Engineering an antibody Fv against a Vibrio AraC family protein

An arginine projects from a strand of the target, an AraC family ligand binding domain-containing protein from Vibrio, offering a binder both a positive charge and a long side chain to pack against. Here an antibody Fv directed at this site is altered by successive substitutions. All structures and binding effects described are computed, not measured.

Target sequence: MANTVRDINQRFWSSKTIPHLTIRTTHNSVQGYKAHSHSDLSIGIIESGVTRLSMPEGQIVLNKGDIILIEPNIVHACNPVDGMTRSYHMLYVDNTWCCNVLSTLMGMRSPNILVTKTYLHAWKTI

Starting Fv: VH: QVQLQESGPGLVKPSETLSLTCAVSGHSVTDGYDLGWIRQPPGRGLEWIGSIFGGVLTSTNPSLKSRATISVDTSKNQFSLKLNSVTAADTAVYYCAREGDRRPGFAYWGQGTLVTVSS VL: DIQLTQSPSFLSASVGDRVTIICRASQGIYSVLAWYQQKPGKAPKLLIYAASKLQSGVPSRFSGSGSGTEFTLTISSLQPEDFATYYCQQVYRTPWTFGQGTKVEIK

Binder residues carry the prefix VH or VL, and unprefixed residues belong to the target. Numbering runs sequentially along each chain. Each design is compared with its parent, the best design so far.

Initially, VH D34 and VH E99 form salt bridges with the target arginine, R52. VH L57 nestles among A35, S54, M55, P56, V75 and H76. In CDR-L3, VL Y92 and VL T94 make backbone hydrogen bonds with V61 and Q59, while VH R103 and VL K53 pair with D82.

1. According to the structural model, VH R103Q/VL Y49S leaves binding about unchanged. Glutamine in CDR-H3 gives up the salt bridge and packing with D82 and only brushes V81, while the framework serine loses tyrosine's faint contact with D82. A new backbone hydrogen bond from VH R102 to G83 may compensate. The starting Fv remains the parent.

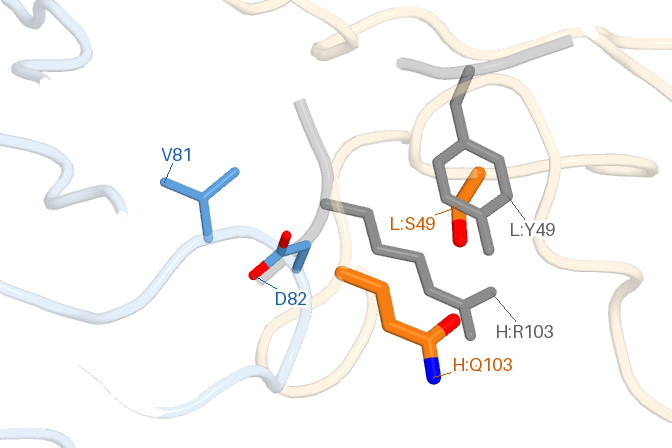
VH R103Q/VL Y49S near V81 and D82, with old side chains gray, new ones orange and target residues blue. These views use one predicted model apiece and draw its polar contacts as dashes; the text follows the consensus of the predictions, so the two can differ.

2. For VH L57F/VL R93Q, the predicted result is a loss of binding relative to the parent. Phenylalanine in CDR-H2 keeps leucine's contacts and adds A77, while VH F53 shifts from A77 to S54 and VH D34 loses its salt bridge. Glutamine in CDR-L3 lies against I60, as arginine does. The larger ring may disturb its neighbors, but either substitution could be responsible, and neither is kept.

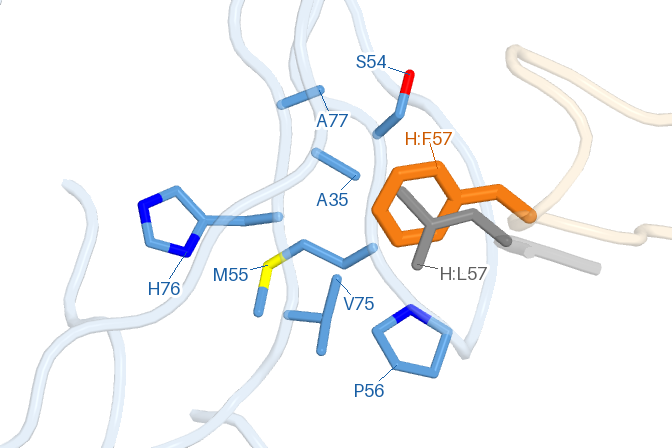
VH L57F among target A35, S54, M55, P56, V75, H76 and A77.

3. Predicted binding after VH D34E/VH F53R is greatly reduced. In the parent, the CDR-H1 aspartate engages R52 and Q59, and the CDR-H2 phenylalanine covers A77. The variant cannot be placed reliably, so its contacts are unknown. A longer acid may overshoot its partners, and arginine may be a poor cover for a small nonpolar residue. The parent stands.

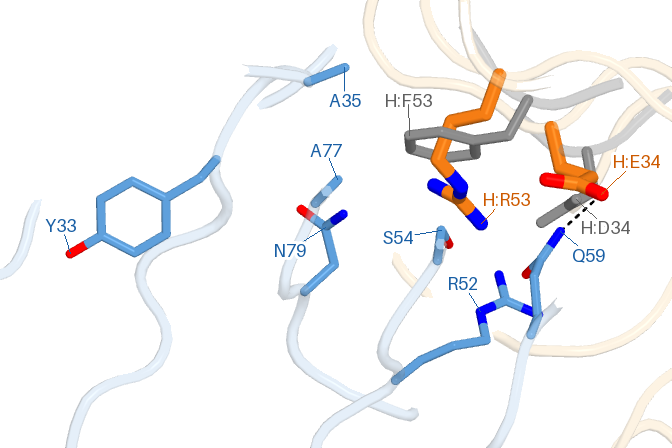
VH D34E/VH F53R with target R52, S54, Q59 and A77.

4. With VH L57M/VL Y30Q, computed binding falls far below the parent's. No dependable arrangement of the complex emerges. Flexible methionine replaces the branched leucine beside M55 and V75, and glutamine removes the CDR-L1 ring that rests on N63. Either change of shape could cost packing, and both are discarded.

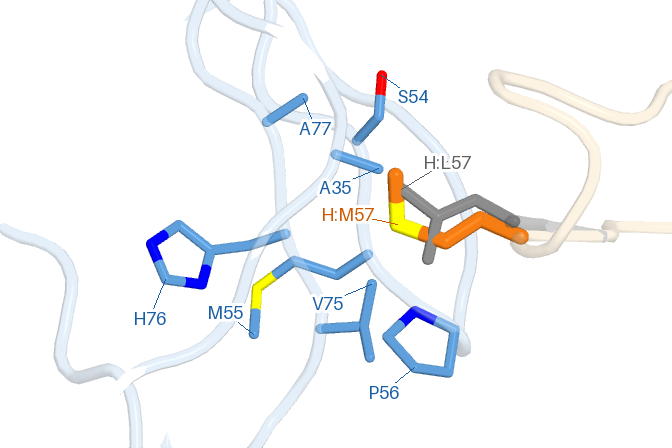
VH L57M beside target A35, M55, P56, V75 and H76.

5. The modelled effect of VL Y30N/VL Y92W is strongly unfavorable for binding. In the parent, VL Y30 meets N63, and VL Y92 lies over I60 and V61 while bonding to the V61 backbone. Shrinking one side chain and enlarging the other may spoil this fit, although the new complex is too uncertain to show how. The parent is retained.

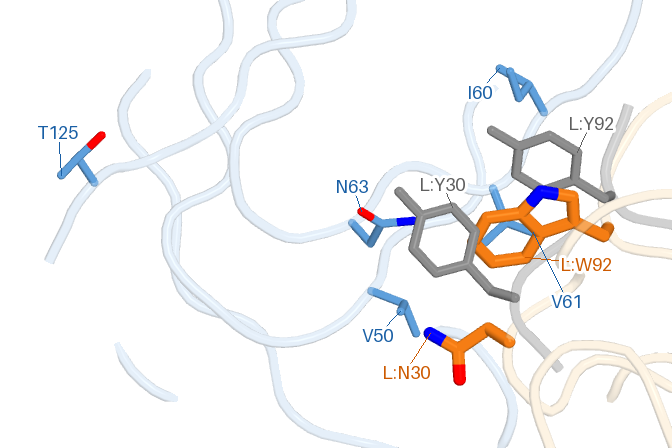
VL Y30N/VL Y92W near target V50, I60, V61 and N63.

6. VH F53P/VL Y49H yields a binder predicted to be looser than the parent. Proline contacts Q59, whereas phenylalanine covers A77, and the framework histidine loses a marginal contact with D82. Proline removes aromatic surface and restricts the backbone, a plausible cost in CDR-H2, but its effect is not isolated. Neither substitution advances.

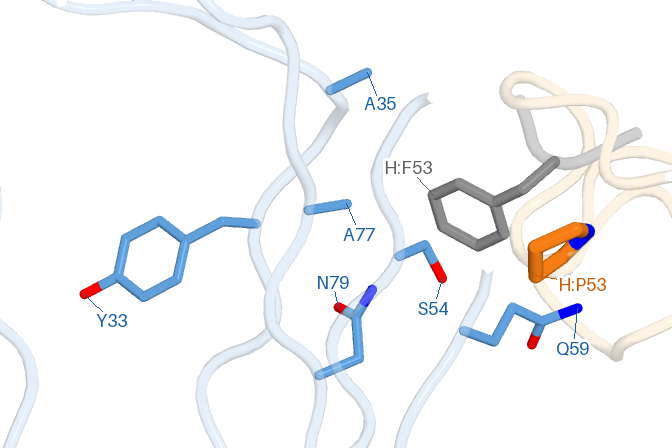
VH F53P with target S54, Q59, A77 and N79.

7. According to the model, VH G32D/VL V32F increases binding. In CDR-L1, phenylalanine keeps valine's contact with V61 and also reaches V50. In CDR-H1, aspartate grazes Y33 and K34, where glycine makes no lasting contact. VH F53 gains S54, although VH D34 loses its salt bridge and VH P104 eases away from V81. Covering more nonpolar surface may outweigh these losses, but the credit belongs to the pair. This design becomes the parent.

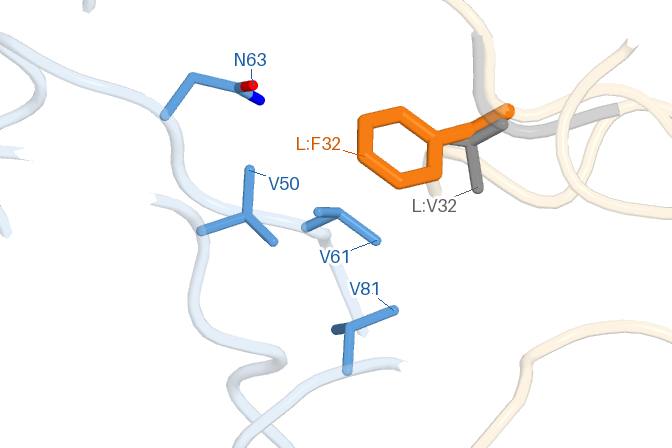
VL V32F beside target V50, V61, N63 and V81.

8. For VL Y30W/VL T94N, the computed result is a large loss of binding. The parent's threonine in CDR-L3 rests against Q59 and hydrogen-bonds to its backbone. Asparagine may not reproduce that geometry, and tryptophan may be too bulky near N63, but there is no trustworthy structure against which to check either idea. Both are dropped.

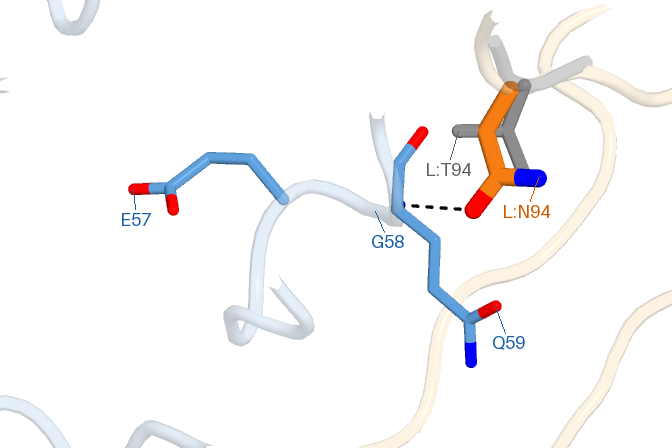
VL T94N alongside target E57, G58 and Q59.

9. Binding after VH D34T/VH P104L is predicted to improve. Threonine hydrogen-bonds to both R52 and Q59, whereas the parent's aspartate holds only Q59. Leucine in CDR-H3 packs against V81, which proline only skims. Nearby, VH R102 gains a salt bridge, a hydrogen bond and packing with D82, as VH R103 stops packing there. The pair appears to improve both polar and nonpolar fit, and this design is the new parent.

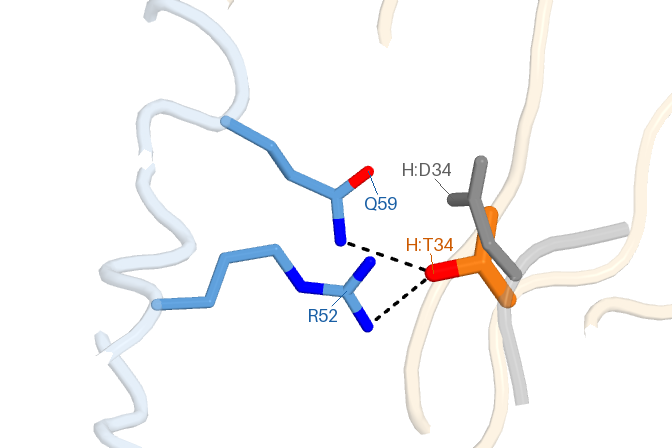
VH D34T with target R52 and Q59.

10. The predicted effect of VH T34Y/VL R93Q is unfavorable for binding. Tyrosine trades threonine's hydrogen bonds to R52 and Q59 for packing, and bonds to S54 instead. Glutamine preserves the I60 contact. The light chain gains contacts, but VH F53 loses S54, and VH R103 loses N79 and its backbone bond to R52. The ring may crowd this polar site, though the lost arginine could also matter. The parent is unchanged.

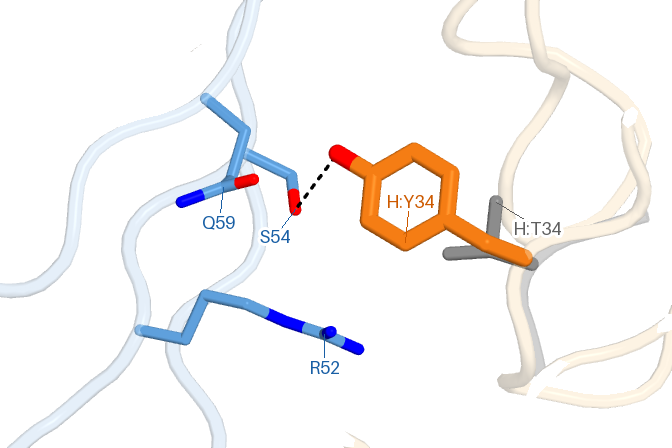
VH T34Y with target R52, S54 and Q59.

11. With VH T30S/VH L57E, modelled binding drops sharply, and the Fv has no well-defined position on the target. In the parent, VH T30 merely grazes K34 from CDR-H1, whereas VH L57 is surrounded by a largely nonpolar patch. The cost of stripping water from a charged glutamate there is the likelier explanation. Neither substitution is kept.

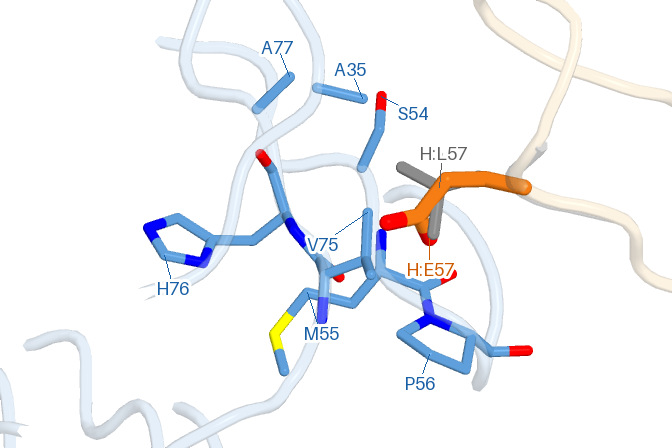
VH L57E among target A35, M55, P56, V75 and H76.

12. VH E99M/VH R102H yields a binder predicted to be roughly equivalent to the parent. Both CDR-H3 substitutions remove salt bridges: methionine scarcely reaches R52, and histidine keeps only packing and the backbone-to-backbone bond with D82. VH T34 also loses its bond to R52. New hydrogen bonds from VL Y49 to D82 and VL V91 to R52 may compensate, as may relief of repulsion between VH R103 and R52. The parent stays.

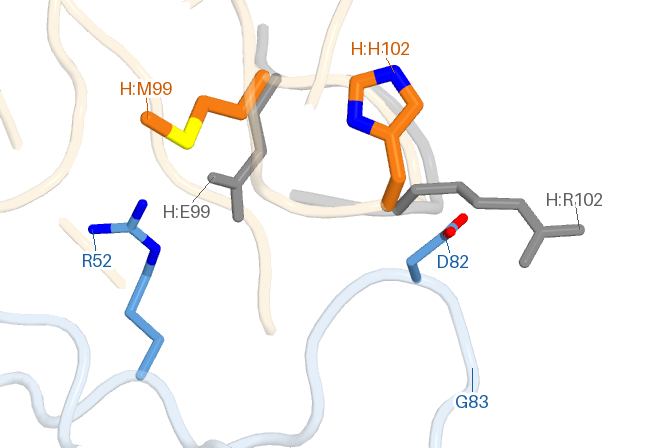
VH E99M/VH R102H near target R52, D82 and G83.

13. According to the model, VL Y30Q/VL R93S decreases binding. In this parent, VL Y30 packs against N63 and H121 and hydrogen-bonds to H121, while glutamine makes only glancing contact with V50 and N63. Serine still meets I60, but neighboring VL Y92 no longer does. Weaker packing along this edge probably outweighs new contacts at V81 and D82. Both substitutions are set aside.

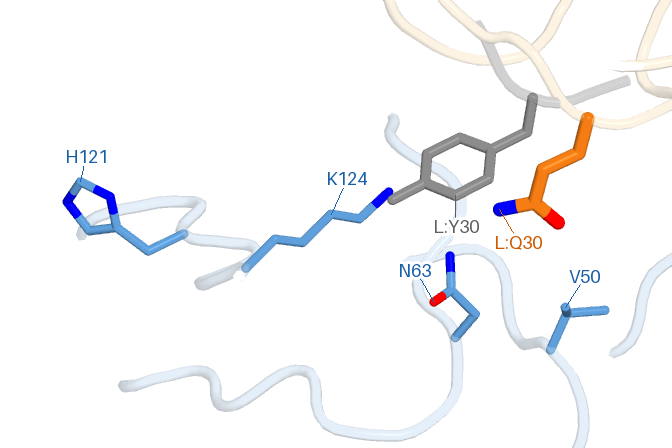
VL Y30Q with target V50, N63, H121 and K124.

14. For VH R103K/VL V91P, the prediction is weaker binding than the parent's. VH R103 now lies against R52, N79 and V81, with hydrogen bonds to R52 and the P80 backbone. Lysine keeps the charge yet only brushes D82, suggesting that arginine's shape and bonding capacity matter in this setting. Proline in CDR-L3, like valine, makes little contact but could distort its loop. VH T34 also loses its hydrogen bonds. The parent is retained.

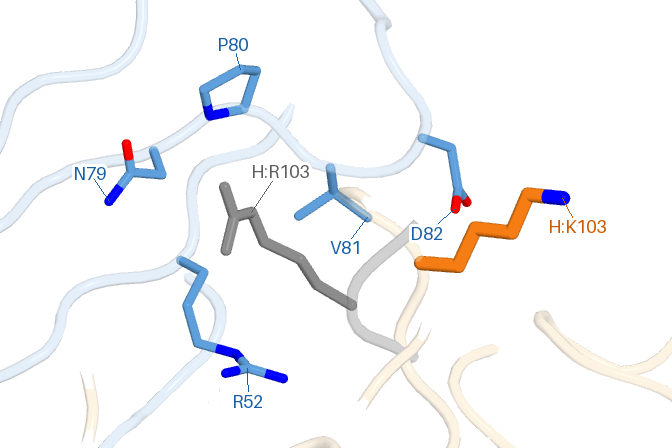
VH R103K beside target R52, N79, P80, V81 and D82.

15. Computed binding after VH D32I/VH T34N is essentially unchanged. Isoleucine extends aspartate's packing from K34 to target G32 and Y33, while asparagine holds Q59 but releases R52. VH F53 and VH R103 lose packing at S54 and V81, respectively, and VH L104 gains it at D82. Gains and losses appear to cancel, and the parent stays.

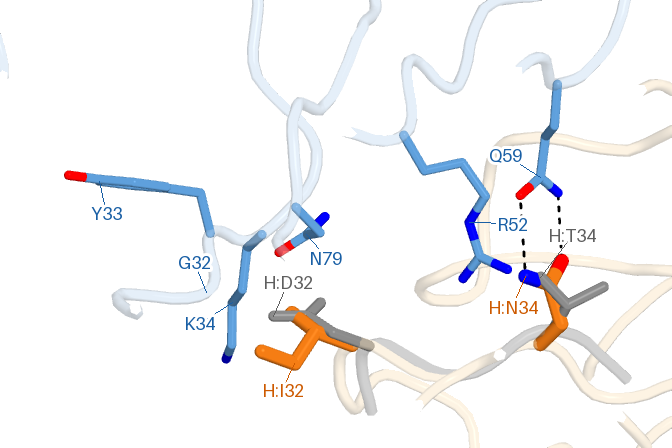
VH D32I/VH T34N with target G32, Y33, K34, R52 and Q59.

16. With VH D32F/VL Y30F, predicted binding goes down. The VH phenylalanine spreads beyond K34 to target N3, G32 and Y33. The VL phenylalanine keeps N63 but, lacking tyrosine's hydroxyl, loses the hydrogen bond to H121 along with the packing there. That loss may explain the result, as may removing an acid beside K34. Neither substitution is adopted.

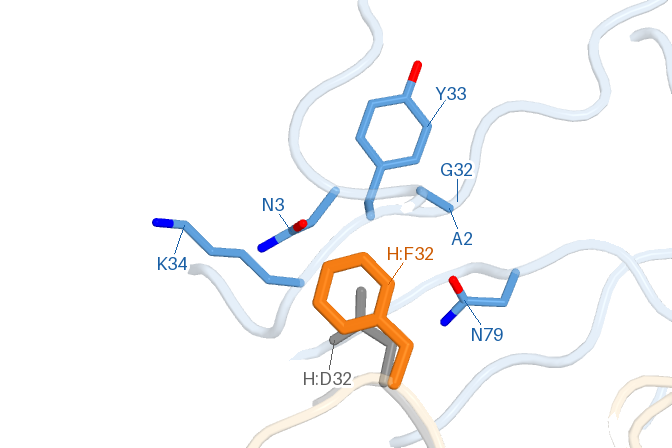
VH D32F near target N3, G32, Y33 and K34.

17. The computed effect of VH D32H/VH T34Q is strongly unfavorable for binding. Histidine adds Y33 to the K34 contact, and glutamine keeps the bond to Q59 but only packs against R52. Elsewhere, VH R102 loses its salt bridge to D82, VH R103 its packing with R52, and VH F53 its contact with S54. Glutamine's length may unsettle the site, though these changes do not fully explain so large a loss. The parent stands.

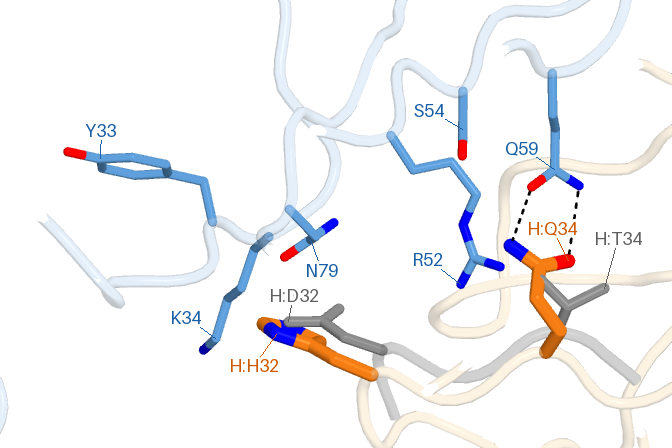
VH D32H/VH T34Q with target Y33, K34, R52, S54 and Q59.

The best overall is design 9, which carries VH G32D/VH D34T/VH P104L/VL V32F. It is predicted to bind far better than the starting Fv, with moderate confidence in the modelled interface.

Final Fv: VH: QVQLQESGPGLVKPSETLSLTCAVSGHSVTDDYTLGWIRQPPGRGLEWIGSIFGGVLTSTNPSLKSRATISVDTSKNQFSLKLNSVTAADTAVYYCAREGDRRLGFAYWGQGTLVTVSS VL: DIQLTQSPSFLSASVGDRVTIICRASQGIYSFLAWYQQKPGKAPKLLIYAASKLQSGVPSRFSGSGSGTEFTLTISSLQPEDFATYYCQQVYRTPWTFGQGTKVEIK

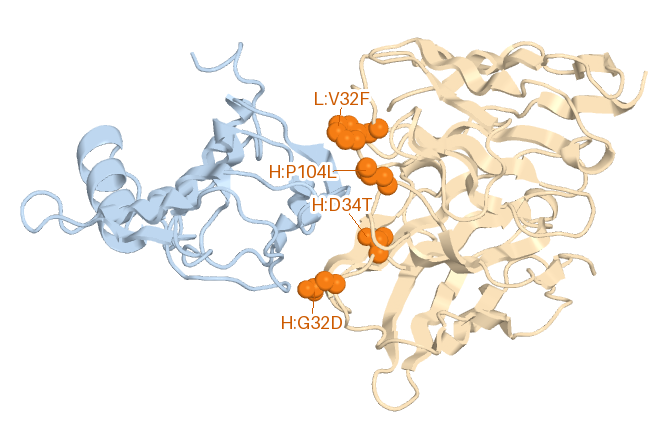
The final complex, with the target pale blue, the binder pale orange and side chains that differ from the start as orange spheres.

At R52 and Q59, the predictions favor a short polar side chain at VH 34. Threonine bonds to both and asparagine is tolerated, whereas designs with glutamate, glutamine or tyrosine fare worse. Around this center they favor nonpolar packing: VH L57 in the patch by M55 and V75, VH F53 on S54 and A77, VL F32 across V50 and V61, and VH L104 on V81. The preferred interface also keeps VL Y30 against N63 and H121, the backbones of VL Y92 and VL T94 paired with the target strand, VL R93 on I60, and VH R103 once it lies along N79 and V81.

Individual salt bridges to R52 and D82 appear more replaceable, and extra contacts from VH 32 do not ensure a gain. Because substitutions come in pairs, each positional preference remains an inference. With that caution, the predictions argue against lengthening VH 34, placing charge or a different shape at VH 57, and replacing either VH F53 or VL Y30.